Antibody Fv variants against a bacterial acyl carrier protein

The target is a bacterial member of the acyl carrier protein family, whose members typically hold growing acyl chains during biosynthesis. Its site is largely helical, with adjoining loops, and combines nonpolar side chains with a cluster of glutamates.

Target sequence: MDDVRARLEQCFLAVFPDLTPAEIPDASPATVEAWDSLANATLVSVIEEEFGVELPMEELAELASFSLLLDHLQSEPNVR

Starting antibody Fv: VH: QITLKESGPTLVKPTQTLTLTCTFSGFSLSTSVRPGSWIRQPPGKALEWLASIFRRDDKLYNPSLKSRLTVTKDTSKNQVVLTMTNMDPVDTATYYCARHRIFKGLYWGQGTLVTVSS VL: DIQMTQSPSSLSTSVGDRVTITCRASQDIMSFLAWYQQKPGKAPKLLIYDASTLESGVASRFSGSGSGTDFTFTISSLQPEDVATYFCQQHLALRFTFGQGTKLEIK

Modelled complex:
């Protein structure tokens, strides 16, 4: 069982508690009105703490959705 | 072992600005992503979250108090600082700093009582 | 914001009795609920997180249950040292909110 997805969903709900389970897989700044620059920085911070990783600043612009973050985390060798 | 200690004035006059410092021991703010938070408790009343600051200097504030609050951190001193402007007697409370483990609850400092009176 | 409604506001009972305190969230918080004990003049102490997970070093007479919006905290056999105020806290959203507290006294 892959718990990375469930844990990332929890991170999204921590920052965006009004999202429904159906909305999370397609979540992006284009679909989530509350996803502004402050929320993005907070989301990154929460993910880094939960997974014990550091998300590279140069890659963050390209990881701007639930699905892209999930793919990144599932391929990251240091995820705990 | 992680510990948190609040420091700052215990008596403030109305309209003055309160500055409180939380000093962390047992981990480094420069290498940890864990948030530092401020929470207060008026005597005999419920706990009220004030503000949090995260590793990337992102901040969250209680919306009802946002215009009066500023939270910052100084990673070189391992400190988180709360500033609250225009203090009023209703702001008399014990102020706690806390570290939260995302999804696992809070670890609290011992708190400092701040009395606001003329 | 997620509102937490705690009951009762106070409770007076005898040593050895079973104590039950409830907490209700205004929206689904899954299992992300913590319980704290606070003695006069002291900071809150974490007892339970994740609705039912006992924090290390906490006595086994303390327990929690529930999910979604309805949660229960139980002391199986009240001891004199358990006199305190108990709070729930949702730890799903980063804008955390607390129950109003339950003051527990011994008759």
């Amino acid at each position: 069982m892959d718990d990375v997805r469930a844990r990332l969903e929890q991170c999204f709900l921590a920052v965006f508690p009004d999202l429904t389970p159906a909305e999370i897989p397609d979540a992006s700044p284009a679909t989530v009105e509350a996803w502004d620059s402050l929320a993005n920085a907070t989301l990154v911070s929460v993910i880094e703490e939960e997974f014990g990783v550091e998300l590279p600043m140069e890659e963050l612009a390209e990881l701007a959705s639930f699905s892209l973050l999930l793919d990144h985390l599932q391929s990251e060798p240091n995820v705990r | 072992q992680i510990t948190l200690k609040e420091s700052g004035p215990t008596l403030v006059k109305p309209t003055q600005t309160l500055t409180l410092t939380c000093t962390f021991s047992g981990f480094s703010l420069s290498t940890s992503v864990r948030p530092g938070s401020w929470i207060r408790q008026p005597p005999g009343k419920a706990l009220e979250w004030l503000a949090s600051i995260f590793r990337r200097d992102d901040k969250l504030y209680n919306p009802s108090l946002k215009s009066r609050l500023t939270v910052t951190k100084d990673t070189s001193k391992n400190q988180v600082v709360l500033t609250m402007t225009n203090m009023d007697p209703v702001d008399t409370a014990t102020y706690y700093c806390a570290r939260h483990r995302i999804f696992k609850g809070l670890y609290w400092g011992q708190g400092t009582l701040v009395t606001v009176s003329s | 914001d997620i509102q937490m409604t705690q009951s009762p506001s106070s409770l007076s009972t005898s040593v050895g009795d079973r104590v039950t305190i409830t907490c209700r969230a205004s929206q689904d918080i899954m299992s992300f609920l913590a319980w704290y004990q606070q003695k006069p003049g002291k900071a809150p102490k974490l007892l339970i997180y994740d609705a039912s997970t006992l924090e290390s070093g906490v006595a086994s007479r303390f327990s929690g249950s529930g999910s979604g919006t309805d949660f229960t905290f139980t002391i199986s056999s009240l001891q004199p040292e358990d006199v305190a105020t108990y709070f729930c806290q949702q730890h799903l959203a980063l804008r955390f909110t607390f129950g109003q507290g339950t003051k527990l006294e011994i008759k």

All structures are computed, and every verdict on binding is a prediction based on a score for the modeled interface, not a measurement. Heavy and light chain residues carry the prefixes H: and L:, target residues carry none, and numbering is sequential along each chain. Each candidate adds one mutation to the working design, the best so far, and replaces it only if superior.

The first candidate changes R to G at position H:55, in CDR-H2. The arginine forms salt bridges with E48 and E54 and rests against the latter. By the score, the candidate is inferior. It cannot be placed on the target with confidence, so its contacts are unknown. Glycine removes the charge pairing and loosens the backbone, and either could be responsible.

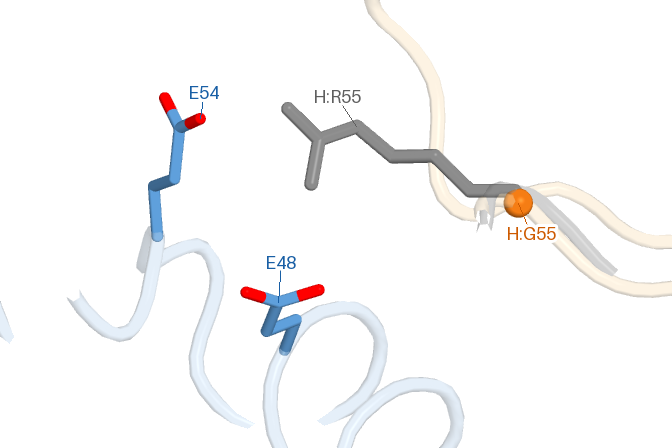
R to G at position H:55, overlaid on the earlier design's pose, with the old side chain in gray, the new residue in orange and target residues E48 and E54 in blue. These views use one predicted model apiece and draw its polar contacts as dashes; a bond that most other predictions lack is treated as absent in the text.

In the same loop, D to N at position H:58 alters an aspartate that lies against A41 and T42 and hydrogen bonds to T42 and S45. The score is essentially unchanged, and the aspartate stays. Asparagine preserves the hydrogen bonds and the A41 contact, which suggests that the negative charge itself matters little.

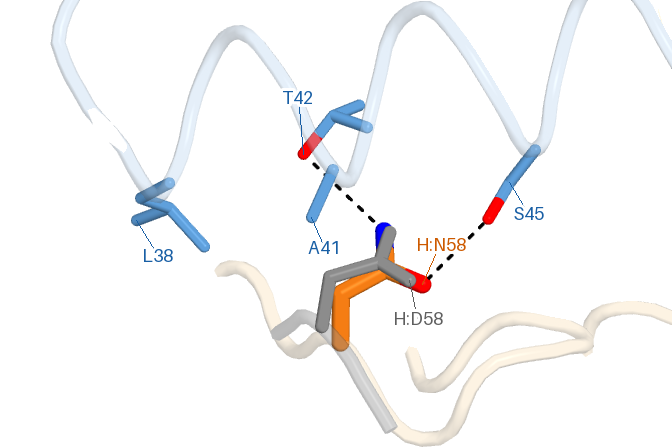
D to N at position H:58, with target residues L38, A41, T42 and S45.

R to M at position H:56 replaces an arginine that contacts V44, pairs with E48 and donates a hydrogen bond to the backbone of L55. This candidate is far inferior by the score, and its modeled placement is unreliable. Methionine is long and flexible but offers neither a charge nor a side-chain donor, so nonpolar contact alone seems insufficient.

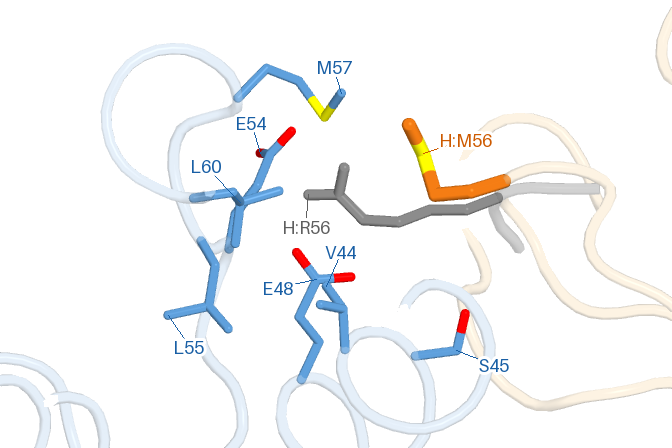
R to M at position H:56, overlaid on the earlier design's pose, near target residues V44, E48 and L55.

Another candidate changes R to Q at position H:56, putting an amide in place of the group that engages E48 and L55 beside V44. It is inferior by a wide margin. No dependable arrangement of the complex emerges. Glutamine can donate hydrogen bonds, but it is neutral and shorter, and the site probably calls for arginine's charge and reach.

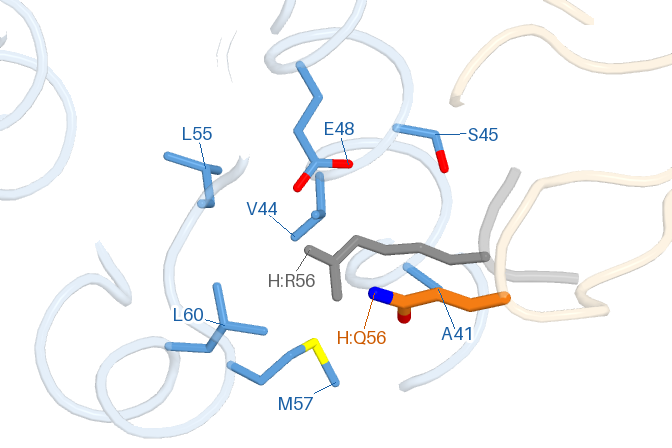
R to Q at position H:56, with target residues including V44, E48 and L55.

In CDR-H1, V to L at position H:33 enlarges a side chain that sits against E49. The candidate is about level with the working design and is not kept. Leucine meets the same glutamate, and its extra carbon apparently finds nothing further to cover.

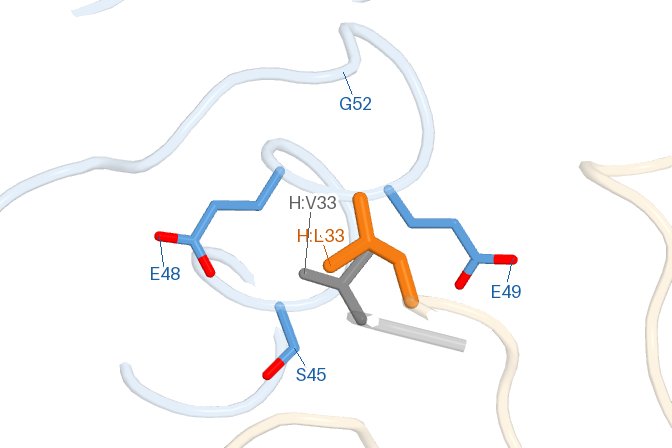
V to L at position H:33, with target residues S45, E48, E49 and G52.

K to V at position H:59 exchanges a CDR-H2 lysine that only grazes L38. The result is superior by the score and becomes the working design. Valine's contact with L38 is just as marginal, so the contacts do not explain the gain. One possibility is that a beta-branched residue steadies the neighboring backbone.

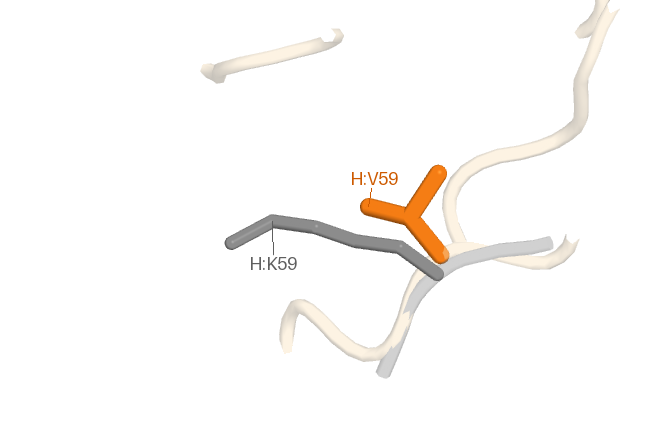
K to V at position H:59, with no target residue near enough to be drawn.

In CDR-L3, A to V at position L:93 adds bulk where alanine lies against P17, in a target loop. The score rates this candidate inferior. Its position on the target is uncertain, but a plausible reading is that a branched side chain does not fit where a methyl group meets the proline ring.

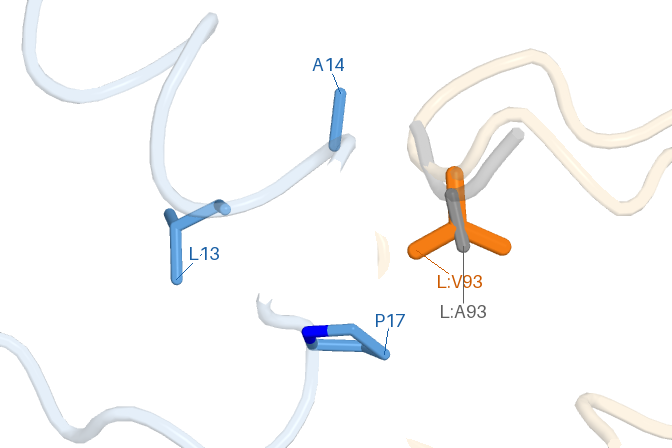
A to V at position L:93, with target residues L13, A14 and P17.

F to T at position L:32 removes a CDR-L1 aromatic ring that leans on Q10. The two designs are comparable by the score, so phenylalanine remains. Threonine scarcely reaches Q10, implying that the ring's contact brings little net benefit.

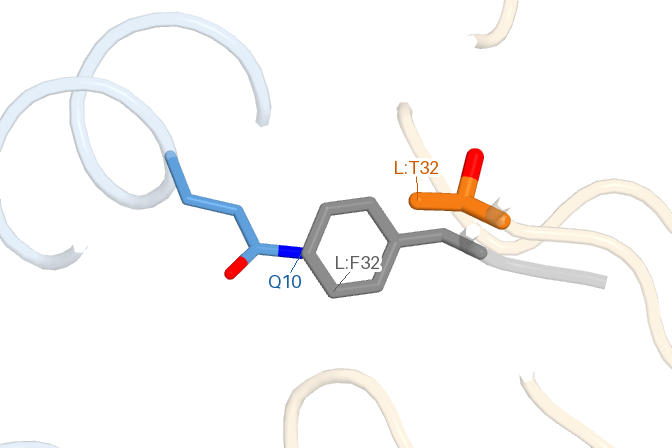
F to T at position L:32, with target residue Q10.

A to H at position L:93 substitutes an imidazole-bearing side chain for the methyl group beside P17. The candidate is inferior by the score. Histidine still contacts P17, but L:Q27 loses its hydrogen bond to that residue's backbone. Together with the valine result, this suggests that a small residue lets the light chain settle close to the target loop.

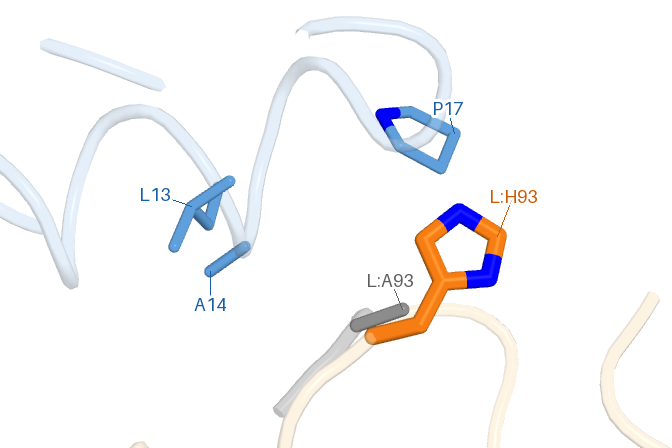
A to H at position L:93, with target residues L13, A14 and P17.

Next door, L to V at position L:92 shortens a leucine that rests on target L13. Against the working design, this proves inferior. Valine only brushes L13 and A14, and although it is also nonpolar, it probably lacks the length to cover this part of the helix.

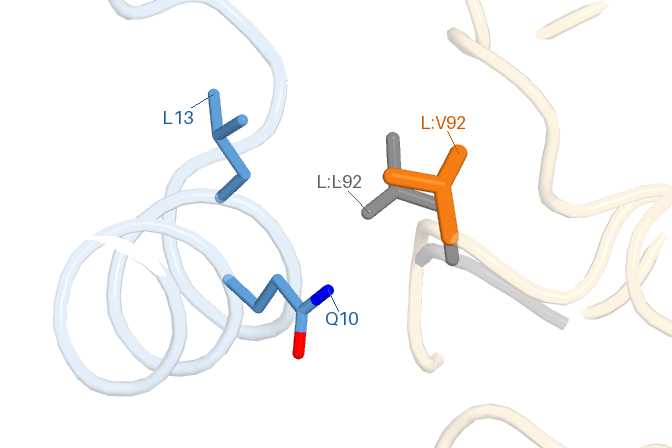
L to V at position L:92, with target residues Q10 and L13.

F to E at position H:54 replaces a CDR-H2 ring that covers T42 and S45 in the working design. The score marks the candidate as far inferior, and no trustworthy pose is obtained. The mutation gives up a broad nonpolar surface and brings a negative charge toward an acidic helix, both likely costs.

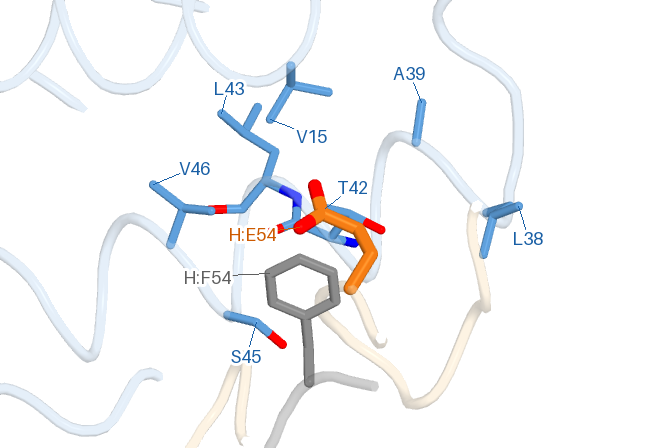
F to E at position H:54, overlaid on the earlier design's pose, near target residues T42, S45 and V46.

D to P at position H:58 removes the aspartate that now touches A41 and hydrogen bonds to T42 and S45. This candidate is superior by the score and is carried forward, retaining H:V59. Proline sits against A41 and T42, and H:L60 gains contacts with L38 and T42, while H:F54 loses its contact with S45. The rigid ring may shape the loop for nonpolar packing that outweighs the hydrogen bonds available to aspartate or asparagine.

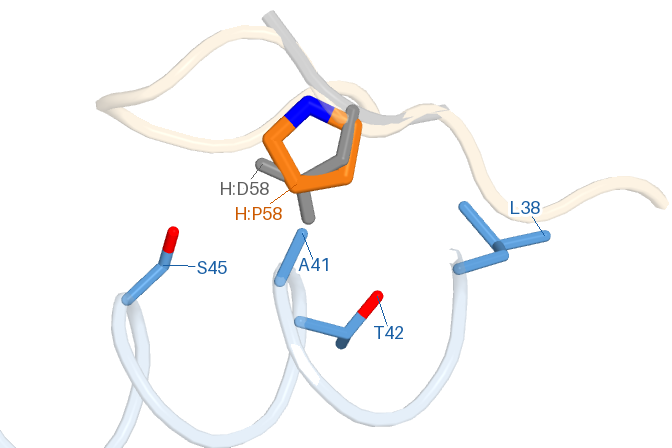
D to P at position H:58, with target residues L38, A41, T42 and S45.

F to Q at position L:32 swaps the ring lying against Q10 for a flexible amide. By the score it is superior, and glutamine joins the working design. The new residue makes only glancing contact with Q10, which leaves the gain unexplained. Glutamine may suit a partly exposed position, but polarity alone cannot be the reason, since threonine brings no advantage in the earlier background.

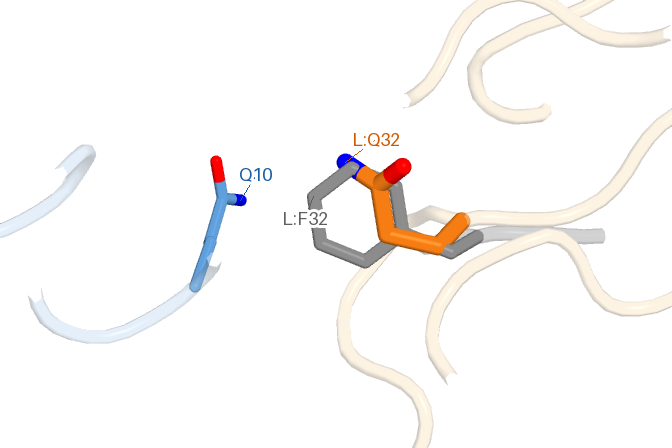
F to Q at position L:32, with target residue Q10.

R to E at position H:34 reverses the charge of a CDR-H1 residue that forms a salt bridge with E49. The score hardly moves, and arginine is retained. The new glutamate lies near the like-charged E49, and H:R55 loses a backbone hydrogen bond to S45. However, H:I102 gains a backbone hydrogen bond to E49, and H:F54 regains S45. These shifts may offset one another, making this salt bridge appear dispensable.

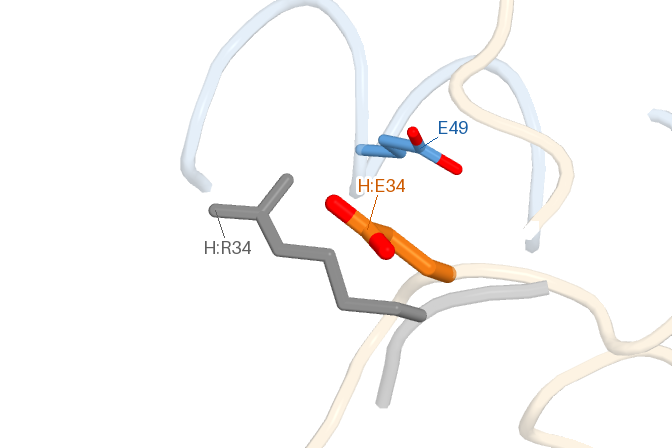
R to E at position H:34, with target residue E49.

Q to Y at position L:32 installs a phenol ring where glutamine skims Q10. The candidate is far inferior to the working design. Tyrosine presses against Q10, H:F54 gains V46 and L:M30 gains L13, but H:I102 and L:L94 both lose V46. The large ring may shift the antibody so that both CDR3 loops sit less well, consistent with phenylalanine also ranking below glutamine.

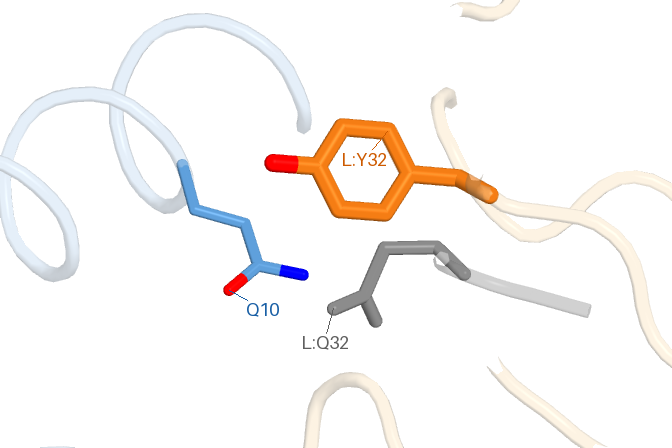
Q to Y at position L:32, with target residue Q10.

In CDR-H3, F to V at position H:103 shrinks a side chain nestled among Q10, C11, A14 and E50. This is inferior by a large margin in the score. Valine keeps only a faint contact with Q10, and new contacts from H:F54 to V46 and from L:M30 to L13 do not compensate. The ring probably fills a space between two target helices that valine cannot span.

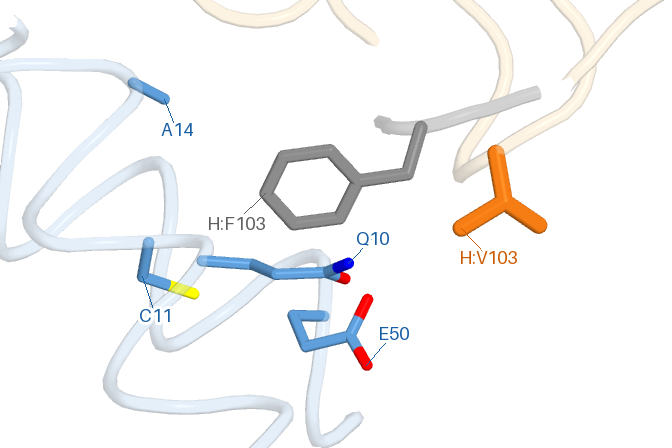
F to V at position H:103, with target residues Q10, C11, A14 and E50.

R to F at position H:56 exchanges the arginine that engages V44, E48 and the L55 backbone for an aromatic residue. The candidate comes out inferior by the score. Phenylalanine finds no consistent contact with the target, and H:L60 loses T42. As with methionine and glutamine, the likely cost is the loss of a long, positively charged hydrogen bond donor.

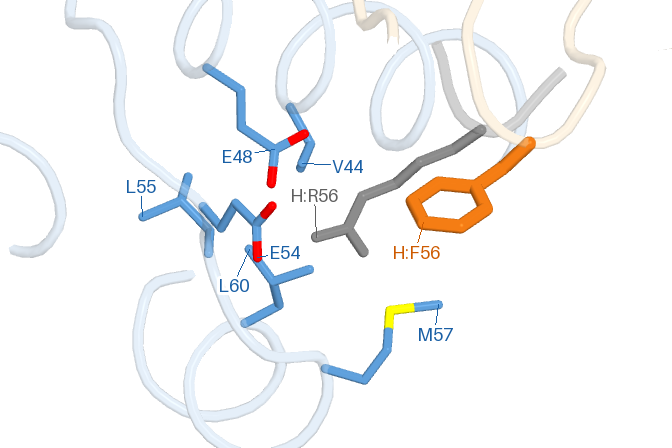
R to F at position H:56, with target residues including V44, E48 and L55.

L to I at position H:60 moves the branch point of a side chain that lies against L38 and T42. The score treats the two designs as roughly equivalent, and leucine stays. Isoleucine retains only a light touch on T42, so the exact packing here seems to contribute little.

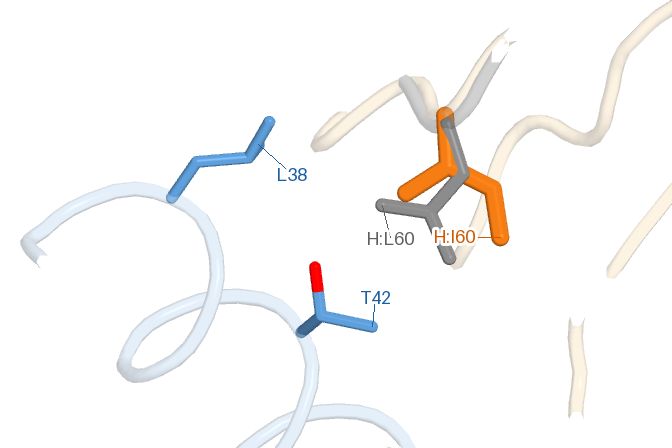
L to I at position H:60, with target residues L38 and T42.

The best design overall combines K to V at position H:59, D to P at position H:58 and F to Q at position L:32. It is far superior to the starting design by the score, and its interface is predicted with confidence.

Final antibody Fv: VH: QITLKESGPTLVKPTQTLTLTCTFSGFSLSTSVRPGSWIRQPPGKALEWLASIFRRDPVLYNPSLKSRLTVTKDTSKNQVVLTMTNMDPVDTATYYCARHRIFKGLYWGQGTLVTVSS VL: DIQMTQSPSSLSTSVGDRVTITCRASQDIMSQLAWYQQKPGKAPKLLIYDASTLESGVASRFSGSGSGTDFTFTISSLQPEDVATYFCQQHLALRFTFGQGTKLEIK

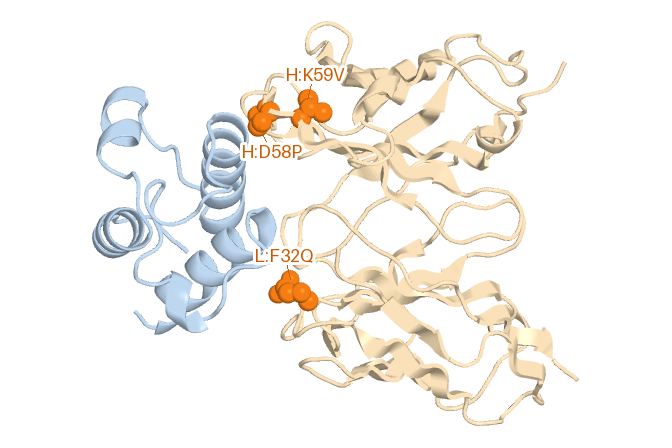
The whole final complex, with the target in pale blue, the antibody in pale orange and the side chains that differ from the start as orange spheres.

Against this target, the predictions favor long, positively charged side chains facing E48 and E54. H:R55 and H:R56 supply them, with the latter also reaching the L55 backbone. The helical surface calls for aromatic residues, with H:F103 among Q10, C11, A14 and E50, and H:F54 over T42. In the light chain, the preference is for leucine's reach at L:92 against L13 and a small alanine at L:93 against P17. H:I102 and L:L94 both cover V46, and L:L94 shares a backbone hydrogen bond with A14, although neither position is tested by mutation.

Around these anchors, the predictions favor proline at H:58 against A41 and T42, along with valine at H:59 and glutamine at L:32, two residues that scarcely contact the target. Positions H:33, H:34 and H:60 tolerate the substitutions tried. The changes to avoid, for predicted binding, are neutral replacements at H:55 or H:56, an acidic residue at H:54, shorter side chains at H:103 or L:92, added bulk at L:93, and an aromatic ring, especially tyrosine, at L:32.